Minibinder design against a bacterial DUF2461 family protein

The target is a bacterial DUF2461 family protein.

Target sequence: DLKKLRQEIDYNFADFQKIIQHKNFRAVYGDLDLSAELSLSRAPKGYEEDNPAIKYIKLKSFIATHTIADSTLTDKSLVKQITQSFKALHPL

Starting binder: SNLKLRARIRGPFGGGSPVVAPAEDREPARKLAAALSKLREKVDPDGPPFRADLSSLSDEKIRAARDLIEKALNQ

Predicted structure:
């Protein structure tokens, strides 16, 4: 439910930032996918464009992507990297 | 050509199964996705659901990745 998620991000932005700015998250994912096709062009009703969380409040979907290079698929480090992807979103 | 693991974040309200699902329906892709699901269940069963985008990978690379994961699961 986007309405509930936006409220959580707005009310608890410091906690949200703590997760997405954690070094493990940043190392694996960088940021959430902020592509224009995943975002509203304007702030949704009830939110202002100067809201400090506005770029996340505008998201239609909250997606994090880890791209694993082709050469890693035959490398012994593959399982460690996949494991890191799964763990990076675990509550801290 | 890359393997992309995409997590859909549901915030504090939690959500669905943590199963890794393939983006396409090929036998090697299904088998890799199954191996990924087993690894996910072992490592972090409570995390968000993931989807594996294997569309740029040859079946050979998909099988290689699966073999590595299955080897780790059998240890």
């Amino acid at each position: 439910d986007l309405k509930k998620l936006r409220q959580e991000i707005d009310y608890n932005f410091a906690d949200f930032q703590k997760i997405i700015q954690h070094k493990n998250f940043r190392a694996v994912y960088g940021d959430l996918d902020l592509s224009a096709e995943l975002s509203l062009s304007r702030a949704p009703k009830g939110y202002e464009e100067d809201n400090p969380a506005i770029k996340y409040i505008k998201l239609k979907s909250f997606i994090a992507t880890h791209t694993i290079a082709d050469s890693t698929l035959t490398d012994k480090s593959l399982v460690k990297q996949i494991t890191q992807s799964f763990k990076a979103l675990h509550p801290l | 050509s890359n393997l992309k693991l995409r997590a859909r974040i549901r915030g504090p309200f939690g959500g669905g199964s943590p199963v890794v699902a393939p983006a396409e329906d090929r036998e090697p892709a299904r088998k890799l996705a199954a191996a990924l699901s087993k690894l996910r269940e072992k490592v972090d069963p409570d995390g968000p659901p993931f989807r594996a985008d294997l569309s740029s990978l040859s079946d050979e690379k998909i099988r290689a990745a699966r073999d590595l994961i299955e080897k780790a699961l059998n240890q």

All structures and outcomes here are computed predictions, with no affinity measured.

1. R6K, A7V, D44L and F50A together leave predicted stability about unchanged, so the starting binder remains the template. In the binder's first strand, K6 loses the target's I63, while V7 gains its L89. Loop residue L44 trades a hydrogen bond to target H90 for contact with F86 and L89, and A50, in the third strand, lets go of F86. Gains and losses may cancel.

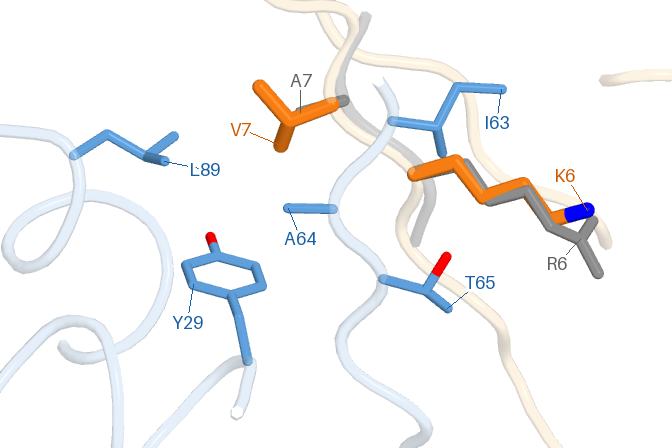
A7V and R6K near target I63, A64, T65 and L89, with old side chains gray, new ones orange and target residues blue. Here and below, any dashes link polar atoms that lie close in one sampled model; the text follows the consensus of the predictions, so the two can differ.

2. L68K, in the binder's second helix, is predicted to stabilize the complex and gives the new template. Like leucine, lysine rests against target T74 and L78. It probably suits this partly polar site by pairing a hydrocarbon stem with a charged tip, although no new bond from it appears.

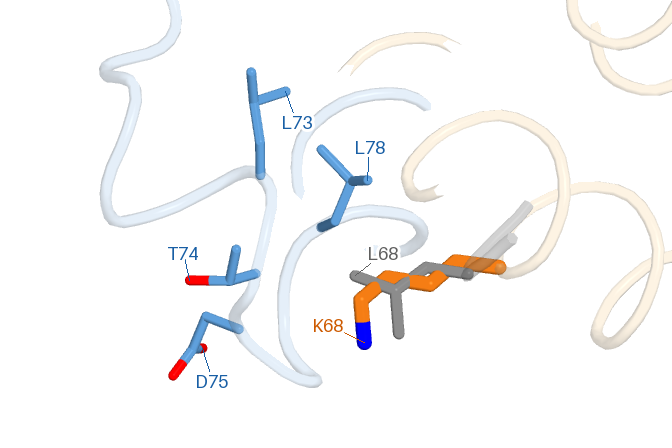
L68K beside target L73, T74, D75 and L78.

3. The combination L5N, A7M, R40M and F50T is predicted to destabilize the complex severely. No reliable binding arrangement emerges, so new contacts cannot be read. In the template, positions 5 and 7 pair with the target's strand, while R40, in the first helix, and F50 touch its F86. Losing the nonpolar L5 and F50 is a plausible cause.

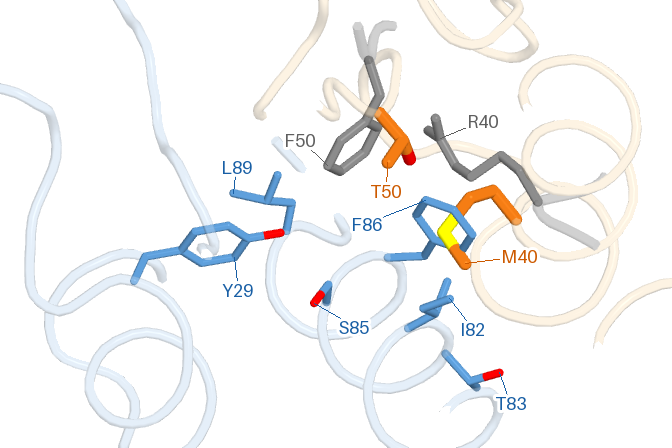
F50T and R40M, overlaid on the earlier design's pose, near target I82, F86 and L89.

4. With R8A, A33V, P48K and S55D, the prediction is a less stable complex. The binder's loop residue K48 keeps proline's contact with target L89 and adds a hydrogen bond to the L92 backbone. Position 8 only grazes the target, and 33 and 55 make no lasting contact. Binder S1 loses its backbone bond to target D70, but nothing ties that to one replacement.

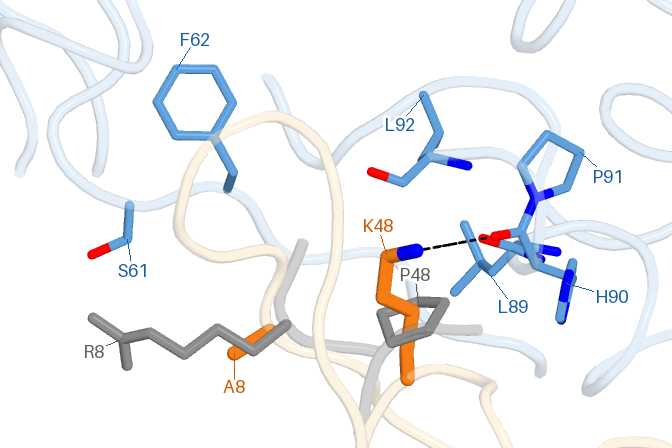
P48K and R8A with target S61, F62, L89, H90 and L92.

5. L3F, L36I, F50W and K61E are predicted to destabilize the complex greatly. F3, in the first strand, additionally reaches target I82, I36 in the first helix shifts from I82 to F86, and W50 loses L89. The clearest suspect is in the second helix, where K61 formed a salt bridge with target D70 and glutamate now sets like charges together.

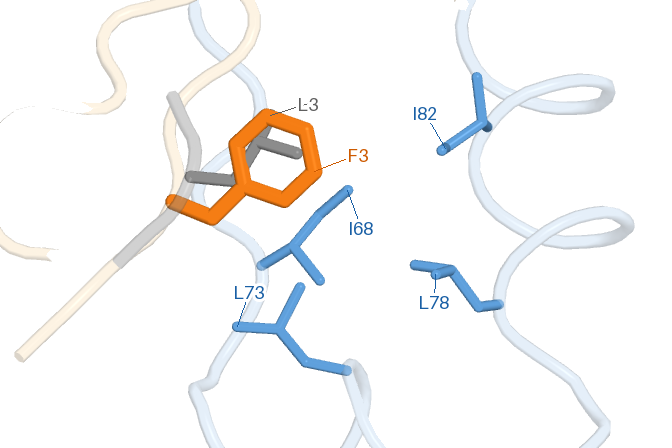
L3F among target I68, L73, L78 and I82.

6. A large predicted destabilization follows L3S, L5T, D44L and P48F, and the binder cannot be placed with confidence. The template's L3 lies against target I68 and L73, and L5 pairs with H66. Small polar side chains at both probably weaken the strand's nonpolar face, though the loop replacements, which faced target H90 and L89, may contribute.

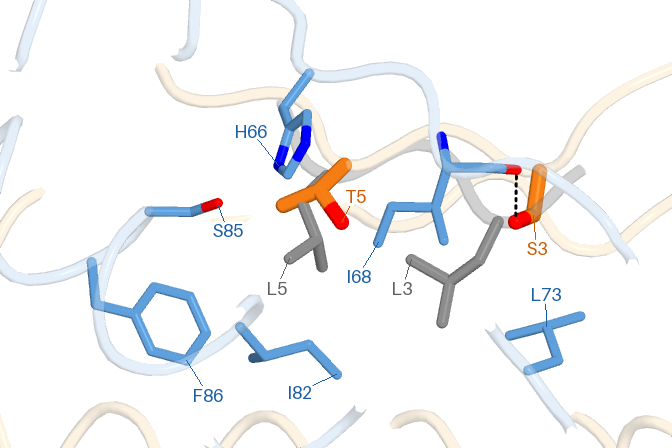
L5T and L3S near target H66, I68, L73 and I82.

7. R6S, R40Q, P48K and K68R are predicted to stabilize the complex, and all enter the template. S6 gives up target I63 but hydrogen-bonds to T65, and Q40 stays on F86. K48 adds contact with L92 and bonds to the H90 backbone. R68 bonds to the backbone of target T74 and D75, a natural role for arginine at the end of a helix. No replacement can take sole credit, and P48K also appeared in the unfavorable step 4.

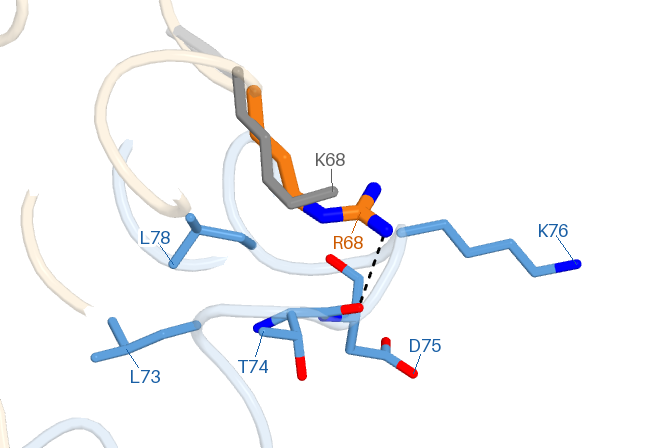
K68R beside target T74, D75, K76 and L78.

8. On its own, G47I is predicted to destabilize the complex sharply. The binder's loop glycine only brushed target H90, whereas isoleucine touches F86, L89 and H90. Meanwhile binder I9 loses target L89, and binder V20 loses F86. The loop may need glycine's flexibility, or a side chain here may crowd its neighbors off the target helix.

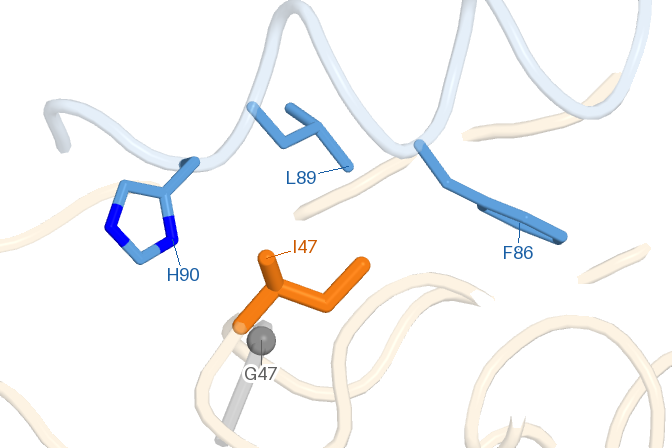
G47I against target F86, L89 and H90.

9. N2H, L5F, R68K and I69V together give a much less stable predicted complex. H2 stays on target T67, and F5 adds I68, but binder L3 loses that same residue, perhaps displaced by the ring. In the second helix, K68 lacks arginine's bonds to the target backbone, and the shorter V69 no longer reaches target I82.

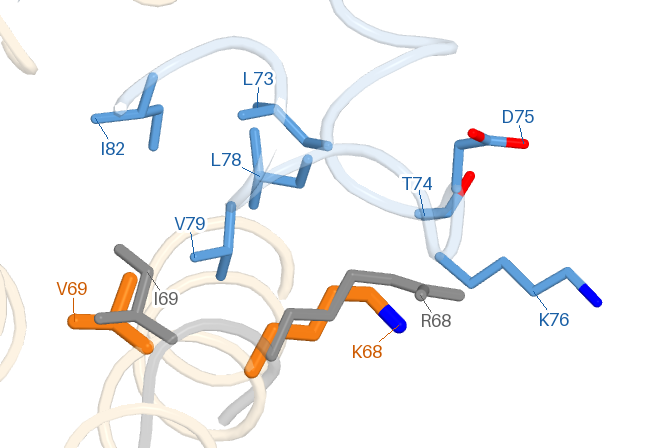
R68K and I69V near target T74, D75, L78, V79 and I82.

10. N2A, K4Y, L5T and G47H are also predicted to be strongly destabilizing. A2 and Y4 keep only glancing contact with target T67. T5 adds a bond to the H66 backbone but loses I82, and H47 finds no steady partner. Thinner packing along the strand and the missing loop glycine could both matter.

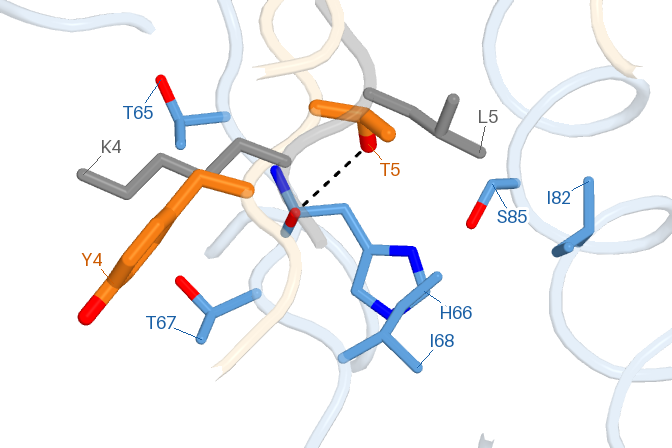
L5T and K4Y along target T65, H66, T67 and I68.

11. S1T makes little difference to predicted stability, and the template keeps serine. Threonine preserves both the backbone and side-chain hydrogen bonds from the binder's N-terminus to target D70, as expected of another small hydroxyl residue.

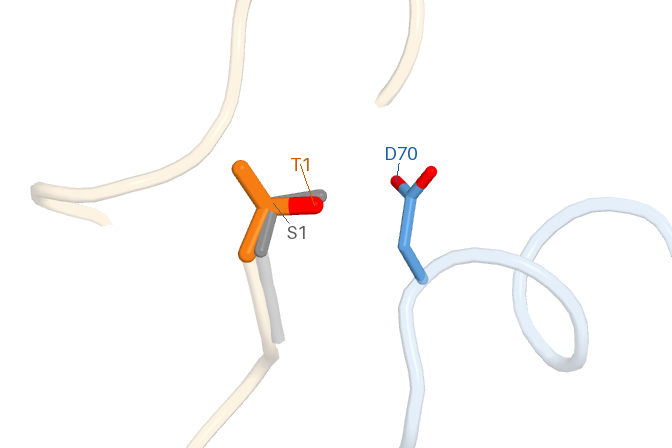
S1T beside target D70.

12. A64P, in the binder's second helix, is predicted to destabilize the complex. Proline meets target T74 more closely than alanine did, but binder S1 loses its backbone bond to target D70. Proline lacks the amide hydrogen a helix needs, so local distortion is a likely explanation.

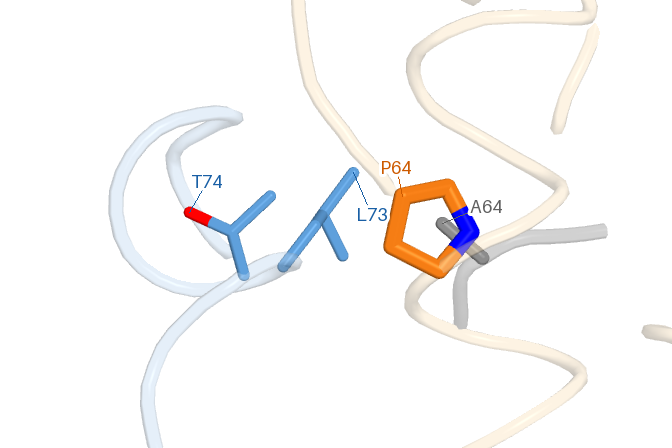
Binder A64P next to target L73 and T74.

13. The predicted complex is stabilized by K4L, A21V, A52V and I62V, which all join the template. Lysine at 4 touched target T67, and leucine spans both T65 and T67, plausibly fitting their methyl groups. None of the new valines holds a target contact. They may firm up the binder's own fold, particularly in strand positions 21 and 52, but their share is not isolated.

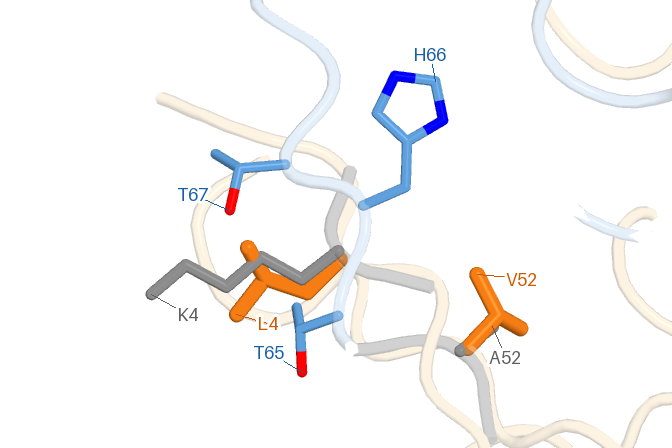
K4L and A52V with target T65, H66 and T67.

14. S1H, A7L, R8Y and D46R are predicted to destabilize the complex. L7 gains target F86 and L89, and Y8 gains I63, but H1 loses serine's side-chain bond to D70, and loop residue R46 drifts from H90. Binder L4 and S6 also lose their packing against target T65, suggesting that the added bulk unsettles the strand.

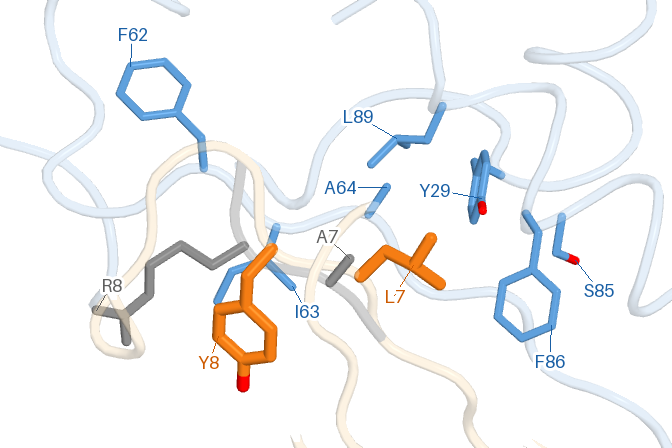
A7L and R8Y near target F62, I63, F86 and L89.

15. Predicted stability falls with S6W, P45Y, K61R and R68Q. R61 retains the salt bridge to target D70, and loop residue Y45 only skims H90, as proline did. W6 cannot make serine's bond to T65, while Q68 moves its hydrogen bond from T74 to D75 and stops touching T74. Those losses are the likelier causes.

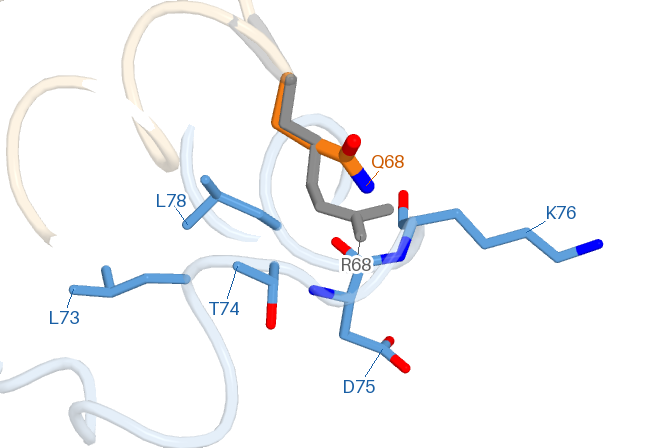
R68Q beside target T74, D75 and L78.

16. L4R, R10N, Q40R and K48P are predicted to destabilize the complex markedly. R4 still touches target T65 and T67, R40 still touches F86, and loop residue N10 gives up only a faint contact with L92. P48 loses lysine's hold on L92 and the H90 backbone, which may contribute, but the contacts hardly explain so large a drop.

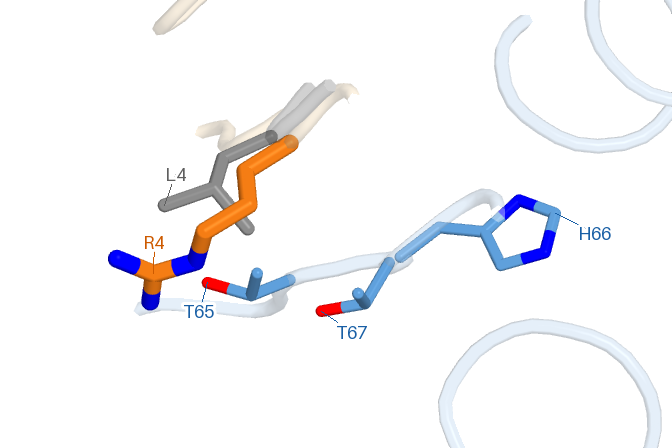
L4R over target T65, H66 and T67.

17. N2F is predicted to be roughly neutral for the complex and is not carried forward. Phenylalanine lies against target T67 as asparagine did, so this position at the start of the strand seems to gain nothing from a ring.

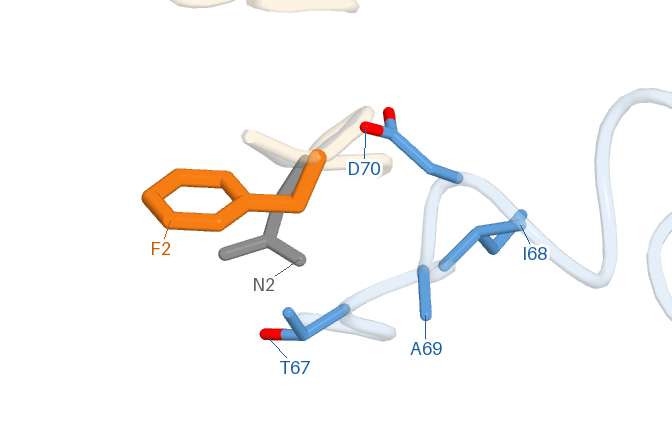
N2F near target T67, I68, A69 and D70.

The best design is the template from step 13, predicted to form a far more stable complex than the starting binder. It carries K4L, R6S, A21V, R40Q, P48K, A52V, I62V and L68R.

Final binder: SNLLLSARIRGPFGGGSPVVVPAEDREPARKLAAALSKLQEKVDPDGKPFRVDLSSLSDEKVRAARDRIEKALNQ

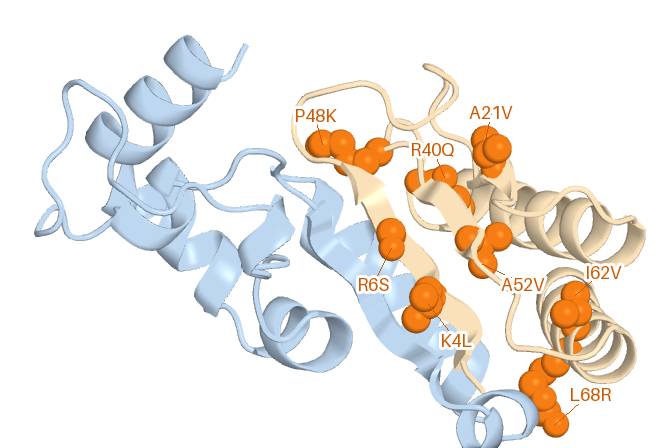
The final complex, with the target pale blue, the binder pale orange and side chains that differ from the start as orange spheres.

The predictions favor a binder that extends the target's sheet, with L3, L5, A7 and I9 pairing through their backbones with target I68, H66, A64 and F62. Leucine is favored at binder positions 3, 4 and 5, and a small hydrogen-bonding residue at 6, facing target T65. The target's helical face, from V79 through I82 and F86 to L89, calls for nonpolar cover, supplied by binder I9, V20, L36, L39 and F50.

Around the rim, the models favor polar partners: serine or threonine at 1 and a positive charge at 61 for target D70, arginine at 68 for the T74 backbone, and lysine at 48 for the H90 backbone. Most of these preferences come from combined replacements and remain tentative. Single replacements argue against isoleucine in place of binder G47 and proline at binder position 64. Combined ones also warn against an acid facing target D70 and polar or aromatic residues at binder positions 3 and 5. Extra contact alone is a poor guide, since several bulkier side chains touch more of the target in complexes predicted to be less stable.